# Shaping an antibody against BolA-like protein 3

A tryptophan sits beside a histidine in a loop of BolA-like protein 3 from Panagrolaimidae nematodes. Together with neighbouring strands and helices, that loop forms the site for an antibody Fv.

Target sequence: MGPPTTTLAEKHIVSKLKEAFKKAKIVEAEDISGGCGSMYKVRVEAPEFSGKLKVQQHKMVTDCLKEDIKNWHGIVIETKAV

Starting antibody: VH: QVQLQESGPGLVKPSETLSLTCTVSGGSISSSLRPWGWIRQPPGKGLEWIGSIYSEGTTNYNPSLKSRVTISVDTSKNQFSLKMNSMTAADTAVYYCARDIEIVFFGFGPSLSSIFDYWGQGTLVTVSS VL: QSALTQPPSVSGAPGQRVAISCTGSSANILKKNPVHWYQQLPRTAPKLLIYGTTKRPSGVPDRFSGSQSGTSASLVITGLQPEDEADYFCQSYDNSLLAAVFGTGTKVTVL

In silico complex, binder last:
């Protein structure tokens, strides 16, 4: 519970995001539900976001994680075009 | 812990421009990808979101105020600012800055929602001649 | 008028239960988006009390709970205490306006 503890779920999310955003400079995922696996924060800094509105960038992330989020309560999405 | 503090004049003449600054401490605007927001509250009334800004300068504005509002950020000073043109008596309010957390909640469909988890203490701005 | 309507006031004696409604004027607000709640003590800034309809931030007692159905949401305070006397605002998001929207506010009085 200190700094983000890497879990299999967090590693899985990062792997999927890296596959979708192959040019990404930063991809991070953190379980923010205290280990319950129901709320995640993700950070993606990628050139694929260039020229897109924030809502479009966030949709690209949720589309990537479409199957994973079926069992989640929510996600905090942080994106940056780089 | 993140703290926010509003600063600026408490009195603005009608038709003039309000200029407020929010100083962030205990956290960094430049390293955060979360937006930062302005919210106002007329005395004895409810709250109205004005707009929010990301560290790279992207803004979202309340459509009802968009024509009069500019929000800007100065990451070197760890500050973000509000300018509101053409002030009237109806704009008299306590102005708050706040940290804006954008979350997608899945029990309602994939829609964005903002919550405001840290607030400044507010500054009263009176519009009077 | 306001997209989120609350009763202007509710009251209860210490130890009792009070409920505050929050009703949306459009299906797009509360059918498609969760509600959040803020407590504003006299002369202070609002404080996040409930988010995502039911979630309590750290430090918020479990006597505060939230629910949501259809175009309506509710904040319930059980075991009402004198320090709960405050204004309470619901808040949601309007996808058509791309804007955060606050309710009209409810003053809770502890008798």
């Amino acid at each position: 519970m200190g700094p983000p503890t890497t879990t299999l779920a967090e590693k899985h999310i990062v792997s999927k995001l890296k596959e979708a955003f192959k040019k990404a400079k930063i991809v991070e995922a953190e379980d923010i539900s205290g280990g319950c696996g129901s709320m995640y924060k993700v950070r993606v800094e990628a050139p694929e976001f260039s020229g897109k509105l924030k809502v479009q960038q966030h949709k690209m992330v949720t589309d990537c994680l479409k199957e994973d989020i079926k069992n989640w309560h929510g996600i905090v999405i942080e994106t940056k075009a780089v | 812990q993140v703290q926010l503090q509003e600063s600026g004049p408490g009195l603005v003449k009608p038709s003039e421009t309000l200029s407020l600054t929010c100083t962030v401490s205990g956290g960094s605007i430049s390293s955060s990808l979360r937006p930062w927001g302005w919210i106002r509250q007329p005395p004895g009334k409810g709250l109205e979101w004005i707009g929010s800004i990301y560290s790279e300068g992207t803004t979202n504005y309340n459509p009802s105020l968009k024509s009069r509002v500019t929000i800007s950020v100065d990451t070197s000073k760890n500050q973000f600012s509000l300018k509101m043109n053409s002030m009237t008596a109806a704009d008299t309010a306590v102005y708050y800055c706040a940290r804006d957390i954008e979350i997608v909640f899945f029990g309602f469909g994939p829609s964005l929602s903002s919550i405001f988890d840290y607030w400044g203490q507010g500054t009263l701005v009176t519009v009077s001649s | 008028q306001s997209a989120l309507t609350q009763p202007p006031s509710v009251s209860g004696a210490p130890g009792q239960r009070v409920a505050i409604s929050c009703t949306g004027s459009s299906a797009n607000i509360l059918k498609k988006n969760p509600v959040h709640w803020y407590q504003q003590l006299p002369r202070t800034a609002p404080k996040l009390l409930i988010y995502g309809t039911t979630k309590r931030p750290s430090g918020v007692p479990d006597r505060f709970s939230g629910s949501q159905s259809g175009t309506s949401a509710s904040l319930v305070i059980t075991g009402l205490q004198p320090e709960d006397e405050a204004d309470y605002f619901c808040q949601s998001y309007d996808n058509s306006l791309l804007a955060a929207v606050f309710g009209t506010g409810t003053k809770v009085t502890v008798l």

All structures and outcomes here are computed, not measured. Numbering runs sequentially along each chain. Each round mutates the template, meaning the best design so far, and is compared with it.

## Round 1

How do heavy-chain E56W and F106G look for binding?

Result: Poor; predicted binding deteriorates. In the template, Glu56 in CDR-H2 forms a salt bridge with target Lys54, while Phe106 in CDR-H3 lies against target Ile69 and the stretch from Trp72 to Ile75. The mutations remove a charge and an aromatic ring. The variant cannot be placed reliably, and neither mutation can be singled out.

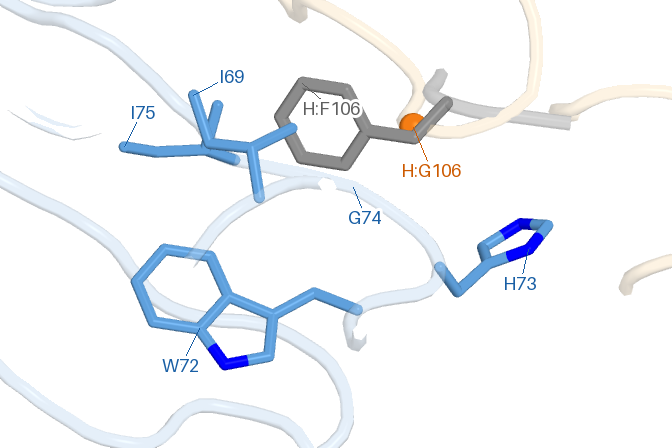
Heavy-chain F106G by target Ile69 and Trp72 to Ile75, with the old side chain gray, the new one orange and target residues blue. Only one of the repeated predictions is pictured each time, with dashes for its possible hydrogen bonds; the discussion ignores those that don't recur across predictions.

## Round 2

Does the heavy-chain T58I variant still hold onto the target as well as before?

Result: Yes, and it is predicted to hold even better. Thr58 in CDR-H2 makes no lasting contact, whereas isoleucine rests against target Lys54, probably exploiting the hydrocarbon stem of the lysine. This variant becomes the template.

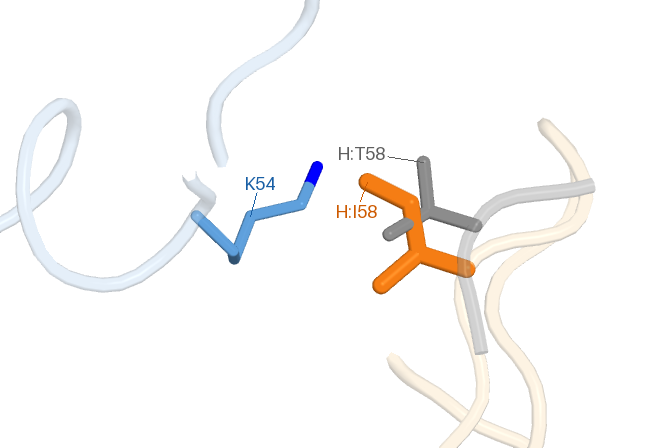
Heavy-chain T58I beside target Lys54.

## Round 3

What consequence does light-chain K55N have for binding?

Result: Essentially none is predicted. Lys55 in CDR-L2 only grazes target Ser38 and His73. Asparagine hydrogen-bonds to His73, but that bond may merely replace bonds to water. The template keeps lysine.

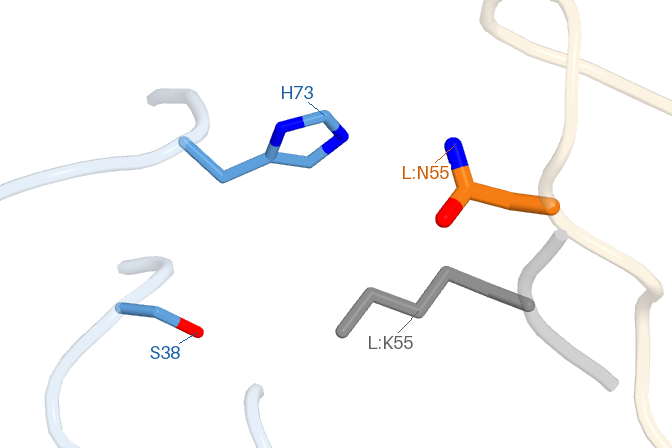
Light-chain K55N near target Ser38 and His73.

## Round 4

How do heavy-chain E102I and G107H look for binding?

Result: Promising; predicted binding improves, and both enter the template. Glu102 in CDR-H3 only skims the target. Isoleucine, which suits an extended strand, leans on target His58 and forms a backbone hydrogen bond with target Ile77. Heavy-chain Val104 gains target Thr62 and Ile77, although heavy-chain Ser31 and Phe106 loosen at target Arg43 and His73, respectively. Position 107 makes no stable contact either way, but an indirect contribution remains possible.

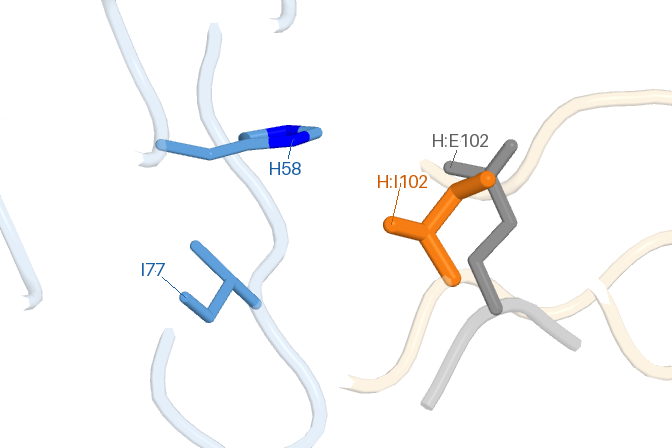
Heavy-chain E102I with target His58 and Ile77.

## Round 5

With heavy-chain D100E and light-chain K55L, does the antibody hold on as well as before?

Result: Yes, and better still in the prediction; both are carried forward. Heavy-chain position 100 has no lasting target contact with either acid. Light-chain Lys55 by now lies against target His73, as does its replacement, and heavy-chain Phe106 regains that histidine. Leucine may cover the ring more comfortably than a charged group, though the mutations' shares are unknown.

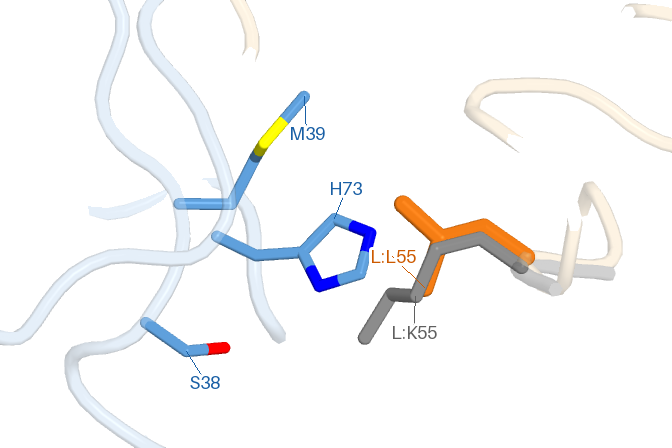
Light-chain K55L near target Ser38, Met39 and His73.

## Round 6

What consequence do heavy-chain Y54G and F106L have for binding?

Result: Predicted binding becomes much weaker. The template sets Tyr54 of CDR-H2 against target Lys54 and Phe106 against the target's Trp72 loop. With both rings gone, no dependable arrangement of the complex emerges. Lost surface is a plausible cause, at either position or both.

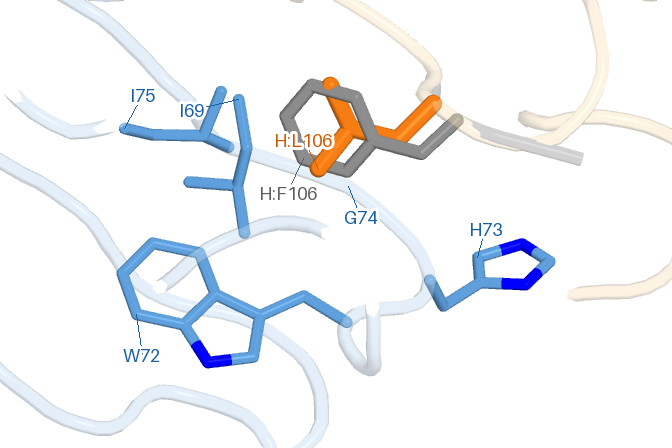
Heavy-chain F106L by target Ile69 and Trp72 to Ile75.

## Round 7

How do heavy-chain I58T and I102E look for binding?

Result: Unfavorable; modelled binding declines. Restoring these starting residues gives up the contact with target Lys54 at position 58, and the His58 contact and Ile77 backbone bond at position 102. Heavy-chain Val104 also leaves target Thr62 and Ile77. Heavy-chain Ser31 recovers its hydrogen bond to target Arg43, apparently too little compensation. The isoleucines stay.

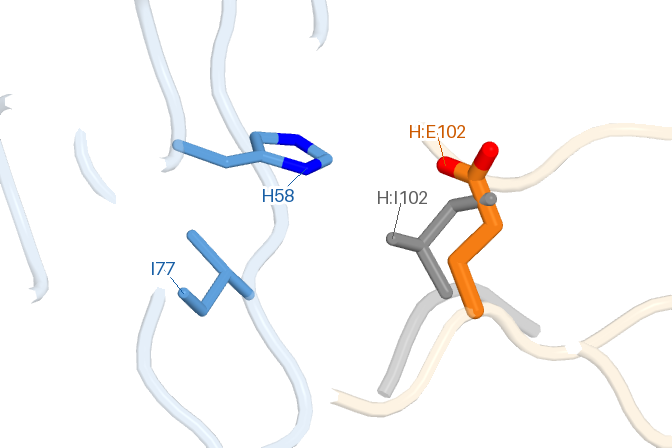
Heavy-chain I102E with target His58 and Ile77.

## Round 8

Does the variant with heavy-chain Y54F and I58V hold on as well as the template?

Result: No, it is expected to hold less well. Phenylalanine still meets target Lys54 but lacks tyrosine's hydroxyl, while valine, a carbon shorter than isoleucine, hardly reaches that lysine. Reach may matter here, although an effect of the hydroxyl cannot be excluded.

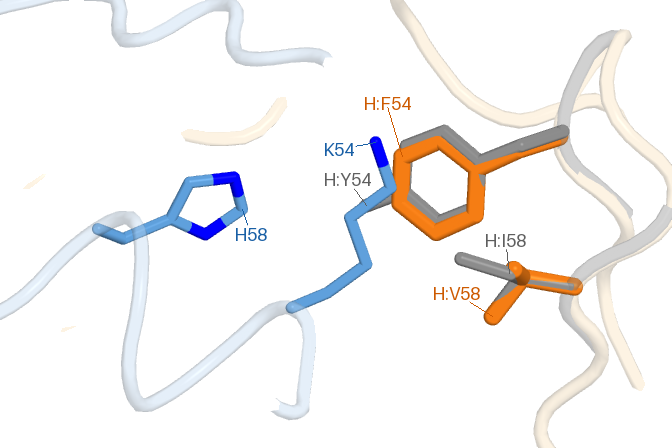
Heavy-chain Y54F and I58V near target Lys54 and His58.

## Round 9

What consequence do heavy-chain S31T and V104T have for binding?

Result: Predicted binding is about unchanged, so the template stands. In CDR-H1, Thr31 makes a backbone hydrogen bond to target Arg43, which serine only brushes. The more polar Thr104 keeps valine's backbone bond with target Ile75 but loses Thr62 and Ile77, and heavy-chain Ile102 loses its bond to Ile77. Gains and losses may cancel.

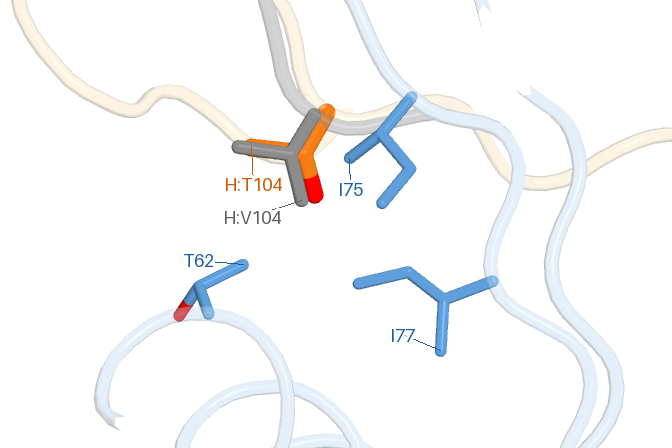
Heavy-chain V104T among target Thr62, Ile75 and Ile77.

## Round 10

How do heavy-chain F106D and light-chain G52L look for binding?

Result: Poor; computed binding falls. Asp106 touches target Ile69 and Lys70, abandoning phenylalanine's contacts from Trp72 to Ile75 and its backbone bond with His73. Light-chain Leu52 reaches target Met39, where glycine has no steady partner, and light-chain Tyr51 joins it. A carboxylate probably suits the Trp72 patch badly, but the leucine could also be responsible.

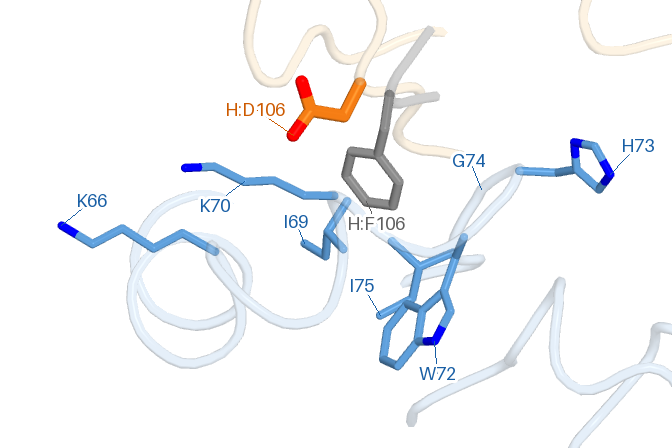
Heavy-chain F106D near target Ile69, Lys70, Trp72 and His73.

## Round 11

Does the heavy-chain L33I variant hold onto the target as well as before?

Result: No, its predicted hold is weaker. Leu33 in CDR-H1 spans target Arg43, Glu45, Glu78, Thr79 and Lys80. Isoleucine, branching closer to the backbone, misses Glu45, and heavy-chain Phe106 slips from target His73. The two side chains are isomers, so shape is the likely difference.

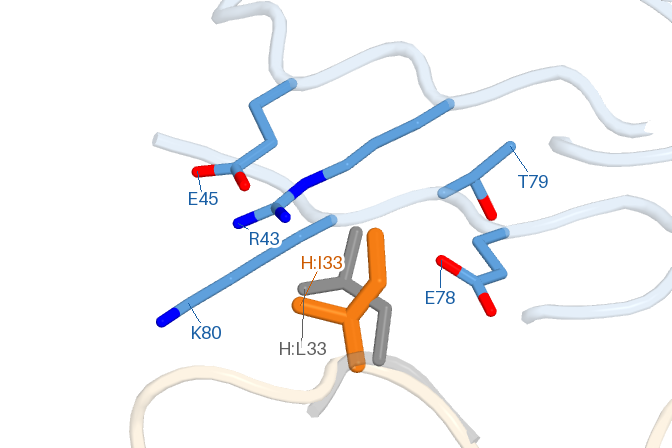
Heavy-chain L33I against target Arg43, Glu45 and Glu78 to Lys80.

## Round 12

What consequence does heavy-chain I102R have for binding?

Result: Binding becomes weaker in the model. Arginine loses the contact with target His58 and the backbone bond with Ile77, merely brushing the surface. Heavy-chain Val104 shifts from target Thr62 and Ile77 to Ile75. Glutamate sits just as loosely here, suggesting that this largely nonpolar spot suits neither charge.

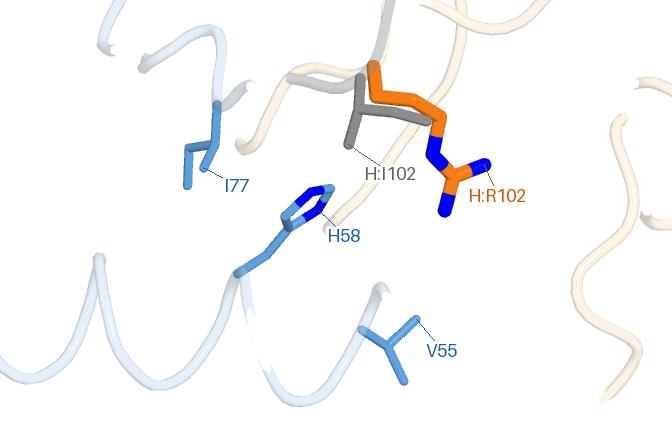
Heavy-chain I102R near target Val55, His58 and Ile77.

## Round 13

How do heavy-chain L33I and F106P look for binding?

Result: Unremarkable, with predicted binding about unchanged; neither is adopted. Ile33 again misses target Glu45. Pro106 keeps target Ile69 and Trp72 but gives up His73 to Ile75, including the backbone bond. Since L33I alone is unfavorable, proline appears to compensate, perhaps by stiffening CDR-H3. The contacts do not explain it.

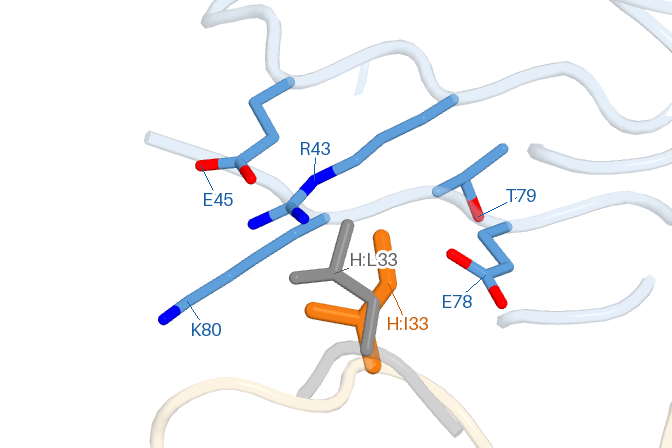
Heavy-chain L33I beside target Arg43, Glu45 and Glu78 to Lys80.

## Round 14

With heavy-chain Y54K and V104L, does the antibody hold on as well as before?

Result: No, it is predicted to hold far less well. The new lysine loses tyrosine's contact with target Lys54, possibly through charge repulsion. The bulkier Leu104 keeps the backbone bond with target Ile75 but rests on that residue instead of Thr62 and Ile77. Heavy-chain Leu33 also loses target Arg43, Glu45 and Lys80, so the disturbance spreads beyond the mutations.

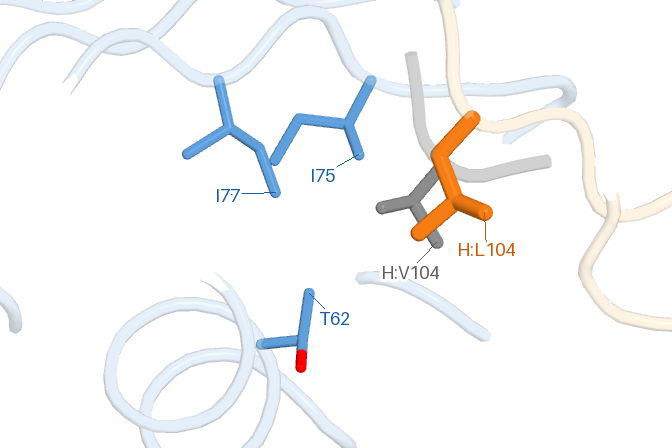
Heavy-chain V104L among target Thr62, Ile75 and Ile77.

## Round 15

What consequence do heavy-chain R34K and light-chain Y51F have for binding?

Result: Predicted binding becomes stronger, and both join the template. Lys34 in CDR-H1 keeps arginine's salt bridge with target Glu78, though it nestles less closely and remains near the like-charged target Lys41. Light-chain framework position 51 only grazes target Met39 with either ring. These contacts leave the gain unexplained.

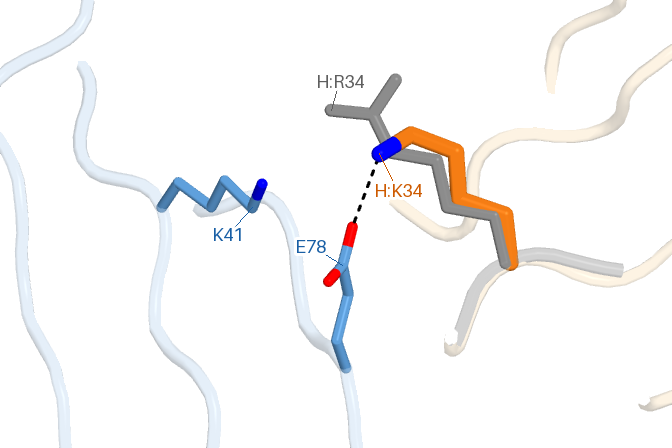
Heavy-chain R34K near target Lys41 and Glu78.

## Round 16

How do heavy-chain Y54L and F105Q look for binding?

Result: Very poor; predicted binding deteriorates sharply. In the template, Tyr54 meets target Lys54 and Phe105 in CDR-H3 meets target His73. Leucine and glutamine offer no flat aromatic face, and the variant finds no trustworthy position on the target. Either loss could be the cause.

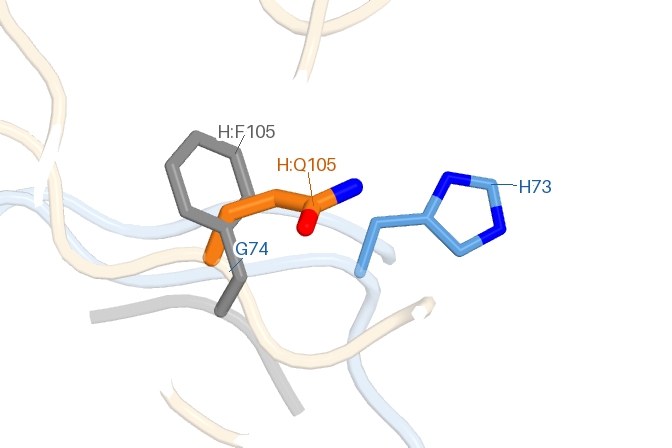
Heavy-chain F105Q near target His73 and Gly74.

## The best design

The round 15 design is best overall, with a confidently modelled interface and far better predicted binding than the start. It carries heavy-chain R34K, T58I, D100E, E102I and G107H, plus light-chain Y51F and K55L.

Final antibody: VH: QVQLQESGPGLVKPSETLSLTCTVSGGSISSSLKPWGWIRQPPGKGLEWIGSIYSEGITNYNPSLKSRVTISVDTSKNQFSLKMNSMTAADTAVYYCAREIIIVFFHFGPSLSSIFDYWGQGTLVTVSS VL: QSALTQPPSVSGAPGQRVAISCTGSSANILKKNPVHWYQQLPRTAPKLLIFGTTLRPSGVPDRFSGSQSGTSASLVITGLQPEDEADYFCQSYDNSLLAAVFGTGTKVTVL

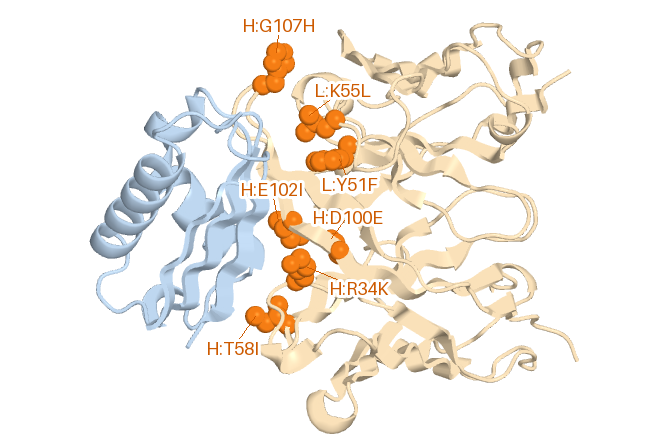
The final complex, with the target pale blue, the antibody pale orange and side chains that differ from the start as orange spheres.

## What this target wants

The predictions favor a hydrophobic CDR-H3 running along the target strand from Ile75 to Ile77. Heavy-chain Ile102 and Val104 supply backbone bonds and cover target His58 and Thr62, while heavy-chain Ile101 and Ile103 cover target Val76. Around target Trp72 and His73, the favored design uses heavy-chain Phe105 and Phe106 and light-chain Leu55, although proline appears tolerable at 106.

Target Lys54 is best served by heavy-chain Tyr54, Glu56 and Ile58: a ring, an opposite charge and a hydrocarbon with enough reach. In CDR-H1, the models favor leucine at 33 and retain a positive residue at 34 facing target Glu78.

The predictions argue against charge at heavy-chain 102 and against L33I alone. They also discourage replacing heavy-chain Tyr54, especially with a nonaromatic residue, and putting glycine, leucine or aspartate at 106, though those warnings rest on paired mutations.